Engineer: The target is a DUF3293 domain-containing protein from Acidobacteriota: MRCCRRPGTTSLRAELLAAYRRTEYRVDDAGYALVLRVGVPSEQLRRCHDAFGVTCSAFITAWNPRSTPTPREQNDLAMTRLEQALAAPGCRWLRGEGVDPEEEWPGEPSVLVLGLDEAAALAIARRFDQYAIVWSGADATPRLVMA

The binder is an antibody Fv, starting as: VH: EVQLVQSGPELKKPGASVKVSCKASGYIFTSHYINWVRQAPGQGLEWMGWIDTRTGEPTYADDFKGRFVFSLDTSVSTAYLQISSLKAEDTAVYYCERRLGRRNWGQGTLVTVSS VL: DIQVTQSPSSLSASVGDRVTITCITSTDVPLSLNWYQQKPGKVPKLLISGVDYLEPGVPSRFSGSGSGTDFTLTISSLQPEDVATYYCLQLNGNSGTFGQGTKVEIK

The two are predicted to dock like this:
Amino acid sequence: MRCCRRPGTTSLRAELLAAYRRTEYRVDDAGYALVLRVGVPSEQLRRCHDAFGVTCSAFITAWNPRSTPTPREQNDLAMTRLEQALAAPGCRWLRGEGVDPEEEWPGEPSVLVLGLDEAAALAIARRFDQYAIVWSGADATPRLVMA
Amino acid sequence: EVQLVQSGPELKKPGASVKVSCKASGYIFTSHYINWVRQAPGQGLEWMGWIDTRTGEPTYADDFKGRFVFSLDTSVSTAYLQISSLKAEDTAVYYCERRLGRRNWGQGTLVTVSS
Amino acid sequence: DIQVTQSPSSLSASVGDRVTITCITSTDVPLSLNWYQQKPGKVPKLLISGVDYLEPGVPSRFSGSGSGTDFTLTISSLQPEDVATYYCLQLNGNSGTFGQGTKVEIK
């Protein structure tokens, strides 16, 4: 997940959280078109969970580790490594992108990982130097979780 | 800013070929499918198919299997539609679309086929 | 391919009226049912994605609903600038189909 600033102060944290809440976490893959927002219950996400027989999901990325602008080729490699890491536990995922509705940043390729519990999702985020994930449990309400 | 910019209008004779381009900018090109949509004069929208911009694999609607070929050049973030053996009924505006947010459609490319 | 039947083909209503447009698909569509607006002489514009998500910048008088095979676009209070043709699109991993379109006019 990408935001524009390093965390470190209360003011910077407030701006970071606001950016995450404004972000659209979009999925458009395999007949599923979802737009997730932090703190907003999603009936469409609930239907998606039911279709895959799961009760949780994680929206995660490997793009721009440490929220540092990173060359395209390195970001593509990081996303490939993320997908390889998900394959080992047998996770299913859908292609997605974190999107700025105001287009102040170009977006971040991402994946919605079905059935990945919160602890496992955080471990993956730390492995790929990501500050946060968006995780949804049984109530299908996306929540920002800091790694 | 997100933009899909298509090549200019084409005037062709029956039997010729045309290649329409759709250049994307302002987003990660390989994150989204590119859809192709046709609109004949005075008619509704027709979904022609899409191309997976990550793999290059095209999918065509039944009526567009054959003379219509989708392709990519990811190094310049561009999708292409090639139509061969043009017929008068191919006269239409051809759109590319990425189905995301604002500015998700190209401006359209008019292809006119007449003798 | 999945068939999509959109109705009505046209309608005429007064400013302030509630307008309802329906799409019926030949089989269940998970969540890839979108609504588009095309004003005369303009390119189409995405209004609603994923059945019910209102795209940024789209007026709140527009809404989408439905599930299974039955889907609806509603304009709660028709405005003069809403004169356009509206299309639904179902799009799954292997197939896409536009409805025939609904032309909306002001009386």

What does the site look like?

Analyst: Strands present charged residues, including Glu24, Arg26, Asp28, Arg95 and Glu97, alongside a turn at Ala30 and Gly31, with Tyr32 next to it and Gln44 and Arg47 on a nearby helix. Binder residues carry H: or L: for the heavy or light chain, unprefixed residues are the target's, and numbering is sequential along each chain. Every structure and effect here is computed, not measured.

Engineer: What does L:G50P/L:Y53N do?

Analyst: It makes a far poorer predicted binder, with no reliable pose. In CDR-L2, L:Tyr53 hydrogen-bonds to Glu24 and rests against Val35, while L:Gly50 grazes Ala33 and Gln44. Asparagine may lack the ring's reach, and proline may distort the loop.

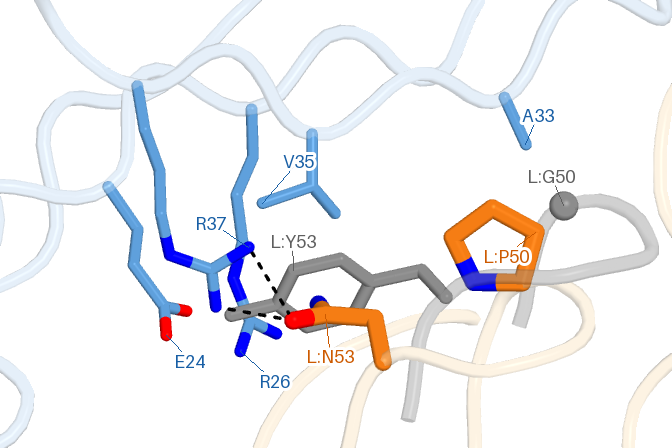
L:Y53N and L:G50P near Glu24, Arg26 and Val35, with old side chains gray, new ones orange and target residues blue. Dashes in these pictures mark polar contacts in a single prediction; the text goes by what most predictions agree on, which may be fewer bonds.

Engineer: And H:D52E/H:R103S/L:V51L?

Analyst: That is computed to be strongly unfavorable. H:Glu52 keeps the aspartate's salt bridge to Arg95, and L:Leu51 trades a faint contact with Gln44 for one with Arg47. Serine, however, cannot replace the salt bridge from H:Arg103 in CDR-H3 to Glu103, which is the likeliest cost.

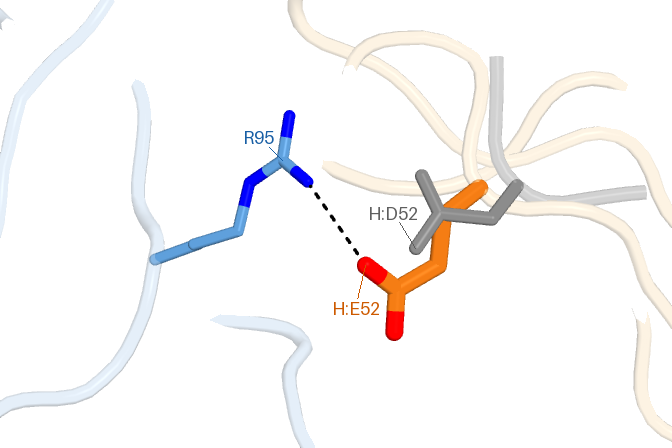
H:D52E beside Arg95.

Engineer: How about H:R103G/L:S32G/L:G93P?

Analyst: Predicted binding is much poorer, and the placement becomes uncertain. The bridge to Glu103 is again removed. L:Ser32 and L:Gly93 only brush the turn around Gly31, but exchanging glycines alters backbone freedom, so any of the three could contribute.

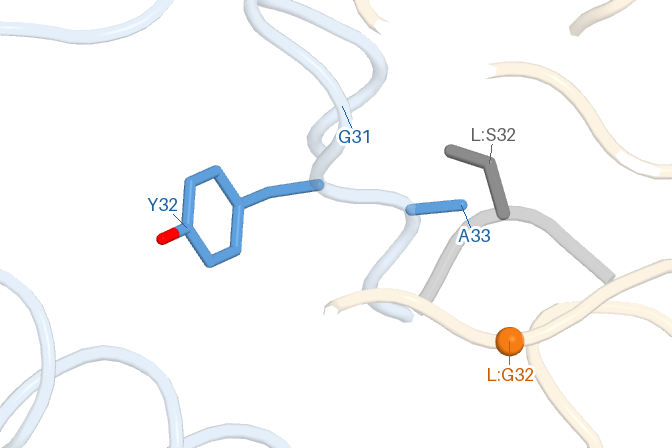
L:S32G near Gly31, Tyr32 and Ala33, with the variant laid onto the earlier design's pose.

Engineer: What happens with L:S49Q/L:Y53L?

Analyst: The pair is computed to be highly unfavorable, leaving no trustworthy pose. Leucine is hydrophobic but has no hydroxyl for Glu24. Glutamine may also crowd the framework spot where L:Ser49 skims Arg26 and Val35.

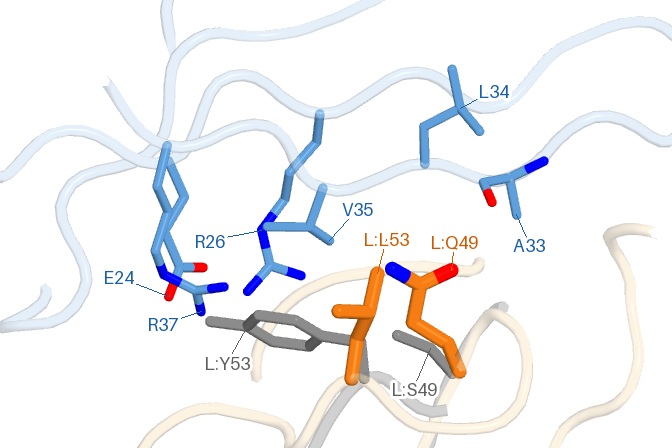
L:Y53L and L:S49Q near Glu24, Arg26 and Val35.

Engineer: And L:P30F/L:L31F, in CDR-L1?

Analyst: This is a far poorer predicted binder, with no settled placement. Both original residues lean on Tyr32, and L:Leu31 also contacts Gln44 and Arg47 while bonding backbone to backbone with Gly31. Two rings may be too bulky there.

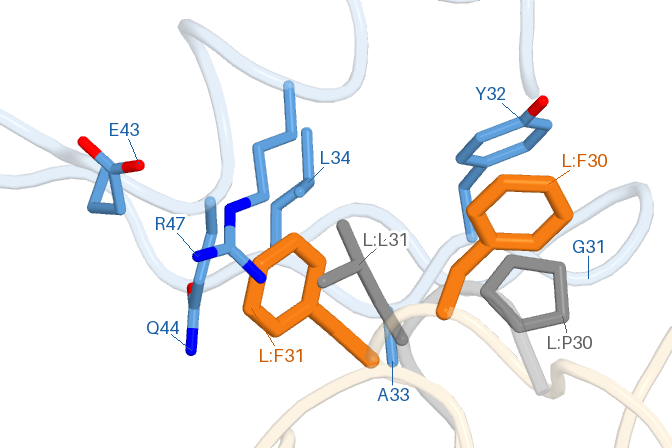
L:L31F and L:P30F near Tyr32, Gln44 and Arg47.

Engineer: What about H:I28Y/L:G50K?

Analyst: It is computed to be very unfavorable, and the pose is unresolved. H:Ile28 in CDR-H1 sits against Trp63 and Pro109, where tyrosine might not fit. Lysine adds length and charge where L:Gly50 has no side chain at all.

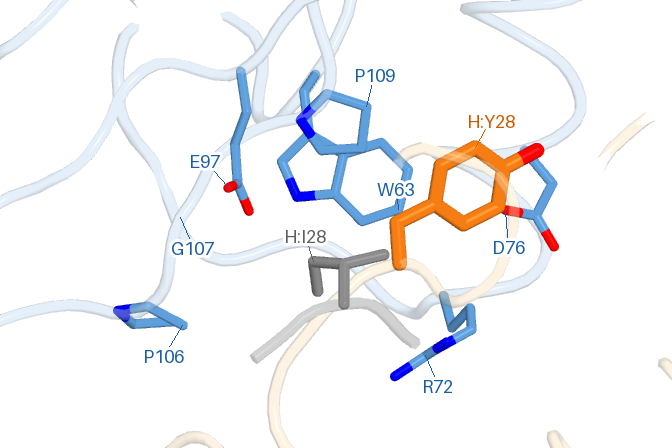
H:I28Y near Trp63, Pro106 and Pro109.

Engineer: How does H:H32S/L:S32A fare?

Analyst: It is a better predicted binder and becomes the baseline. L:Ala32 turns a glancing contact into packing and a backbone hydrogen bond with Gly31, suggesting that a methyl group suits the turn. H:Ser32 gives up the histidine's contacts with Glu97, but H:Arg98 now forms a salt bridge to that acid. L:Tyr53 loses its bond to Glu24. Neither change can be credited alone.

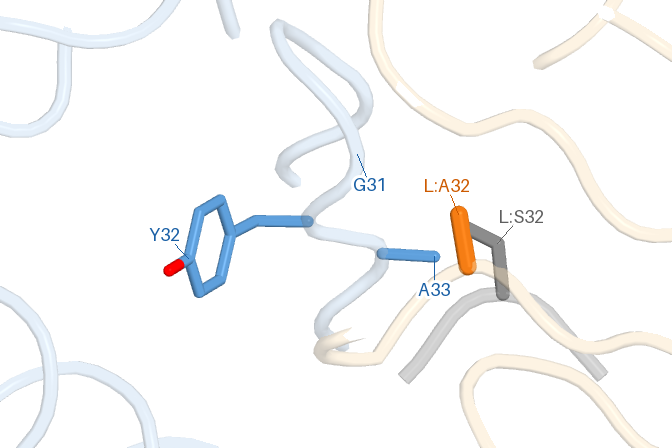
L:S32A beside Gly31, Tyr32 and Ala33.

Engineer: From there, H:Y33S/L:G50L/L:L91P?

Analyst: The set is computed to be strongly unfavorable and yields no dependable pose. In the baseline, the L:Gly50 backbone hydrogen-bonds to Gln44, so leucine may lack room. H:Tyr33 lies lightly against Asp28, Asp29 and Arg95, and L:Leu91 against Gly31. Replacing those two could also disturb their loops.

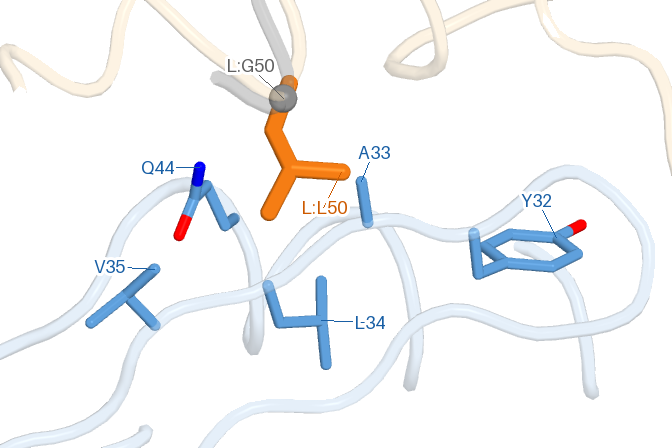
L:G50L near Ala33, Val35 and Gln44, with the variant laid onto the earlier design's pose.

Engineer: And H:S32K/L:A32L?

Analyst: Predicted binding is far poorer. H:Lys32 gains a salt bridge to Glu97 that serine lacked, and L:Leu32 contacts Gly31 and Ala33. Yet alanine's backbone bond to Gly31 disappears, as do contacts from H:Val2 to Glu103 and from H:Ile28 to Pro106. The larger side chains may be holding the surfaces apart.

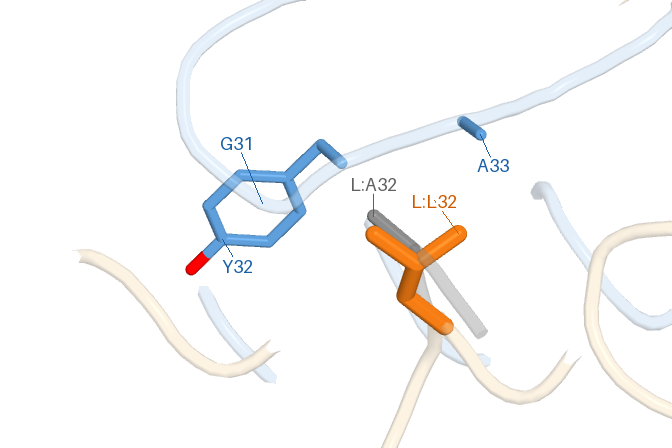
L:A32L beside Gly31, Tyr32 and Ala33.

Engineer: What comes of H:S31N/L:N34W?

Analyst: The pair is computed to be favorable and joins the baseline. H:Asn31 exchanges serine's hydrogen bond to Glu97 for one to the Gly96 backbone, while staying against Pro109. L:Trp34 covers Asp28 and Ala33, where asparagine hardly reached Ala33, so the ring plausibly fills spare space. H:Thr30 also bonds to Arg72, and the H:Ser32 backbone to Arg95. Either change may drive the gain.

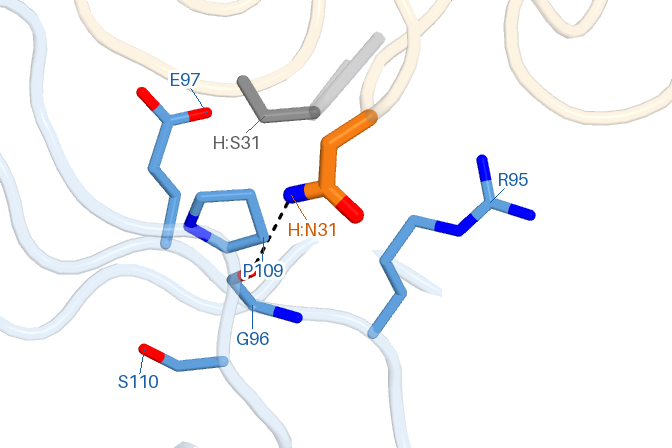
H:S31N near Gly96, Glu97 and Pro109.

Engineer: What does L:A32S/L:G93P do?

Analyst: It is computed to be about neutral, so the baseline stays. L:Ser32 remains against Gly31 and hydrogen-bonds to the backbone there and at Tyr32. L:Pro93 in CDR-L3 rests on Ala30 and Gly31, more contact than glycine made. New light-chain contacts with Gln44 and Cys48 may be offset by heavy-chain losses at Arg26, Glu103 and Pro106.

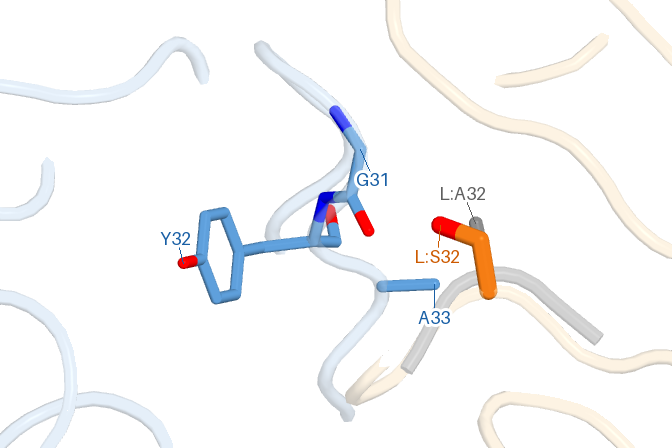
L:A32S beside Gly31, Tyr32 and Ala33.

Engineer: And H:S32H/H:Y33R/L:A32S?

Analyst: That gives a poorer predicted binder. L:Ser32 keeps alanine's contacts, pointing suspicion at the heavy chain. H:His32 bonds to Glu97, but the backbone bond to Arg95 and the H:Arg98 salt bridge are lost. H:Arg33 pairs with Asp29, yet puts a positive charge near Arg95, which tyrosine lay against, so repulsion may contribute.

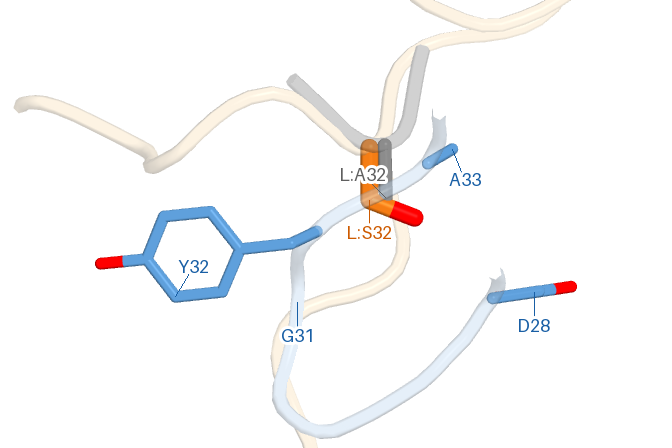
L:A32S near Asp28, Gly31, Tyr32 and Ala33.

Engineer: How about H:I28V/L:L31I/L:G93L?

Analyst: Predicted binding is essentially unchanged, and the baseline holds. H:Val28 keeps Trp63 and Pro109 but misses Pro106. L:Ile31 preserves leucine's packing against Tyr32, Leu34, Gln44 and Arg47, although both it and L:Ala32 lose their backbone bonds to Gly31. L:Leu93 reaches Ala30, and CDR-L2 adds contacts with Gln44 and Glu24, perhaps balancing those losses.

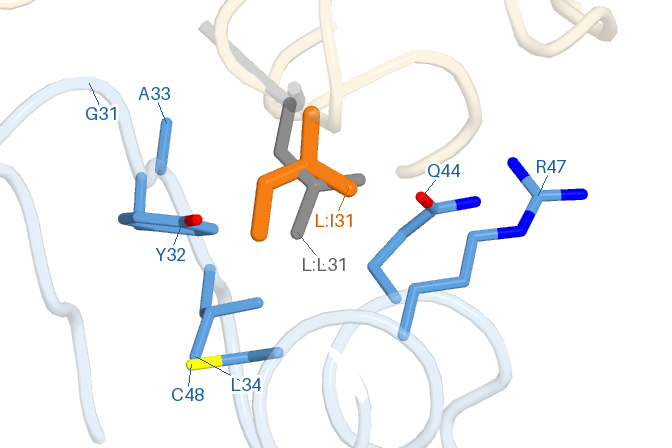
L:L31I near Tyr32, Leu34, Gln44 and Arg47.

Engineer: And H:F29S/L:L31I/L:G93P?

Analyst: This variant is computed to be favorable and becomes the baseline. L:Ile31 keeps leucine's packing and now bonds backbone to backbone with Ala33 as well as Gly31, while L:Pro93 rests on Ala30. H:Phe29 had no consistent contact, and serine only grazes Glu97 and Pro109. Even so, H:Tyr27 gains Arg72, H:Asn31 gains Ser110 and H:Tyr33 gains Asp29, while H:Ile28 leaves Trp63 and Pro106. Removing the ring may let CDR-H1 resettle. Both light-chain changes appeared in neutral variants, which hints at H:F29S without isolating it.

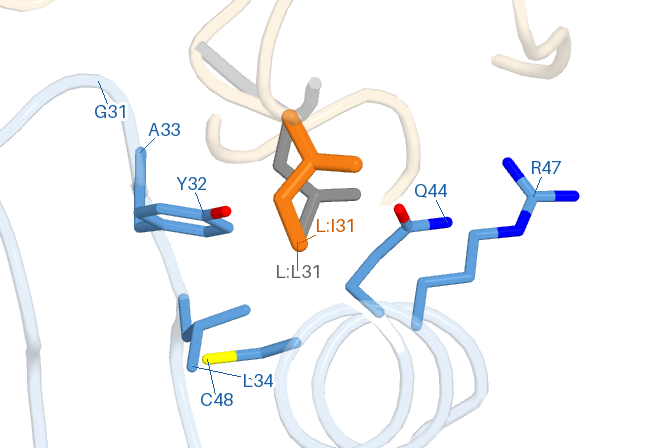
L:L31I near Gly31, Ala33, Gln44 and Arg47.

Engineer: Which design is best overall?

Analyst: That one, carrying H:F29S/H:S31N/H:H32S/L:L31I/L:S32A/L:N34W/L:G93P. It is a far better predicted binder than the start, with a confidently modelled interface: VH: EVQLVQSGPELKKPGASVKVSCKASGYISTNSYINWVRQAPGQGLEWMGWIDTRTGEPTYADDFKGRFVFSLDTSVSTAYLQISSLKAEDTAVYYCERRLGRRNWGQGTLVTVSS VL: DIQVTQSPSSLSASVGDRVTITCITSTDVPIALWWYQQKPGKVPKLLISGVDYLEPGVPSRFSGSGSGTDFTLTISSLQPEDVATYYCLQLNPNSGTFGQGTKVEIK

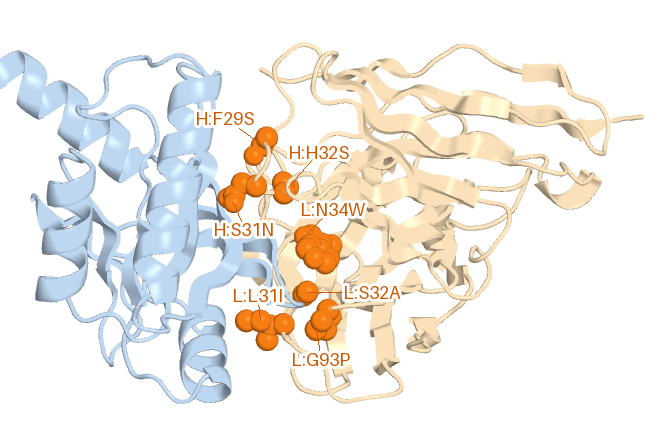
The whole final complex, with the target pale blue, the binder pale orange and side chains that differ from the start as orange spheres.

Engineer: So what does this target want from a binder?

Analyst: The predictions favor a close backbone fit of CDR-L1 along Gly31 to Ala33, with L:Pro30, leucine or isoleucine at L:31, alanine or serine at L:32, and L:Trp34 over Asp28 and Ala33. In CDR-L2, they favor keeping L:Gly50, L:Tyr53 against Glu24 and Val35, and L:Glu55 paired with Arg26.

On the heavy chain, they favor serines at H:29 and H:32, H:Asn31 bonding to the target's backbone, and H:Tyr33 against Asp29. H:Leu100 supplies packing across the strands. Complementary charges surround it: H:Asp52 meets Arg95, H:Arg54 meets Glu83, H:Arg102 meets Glu103, and H:Arg99 and H:Arg103 end up on Asp28.

Since the changes always come in groups, the cautions are inferences. The predictions favor avoiding bulk at L:32, L:50 and H:32, paired aromatics at L:30 and L:31, a positive charge at H:33, and loss of L:Tyr53 or H:Arg103.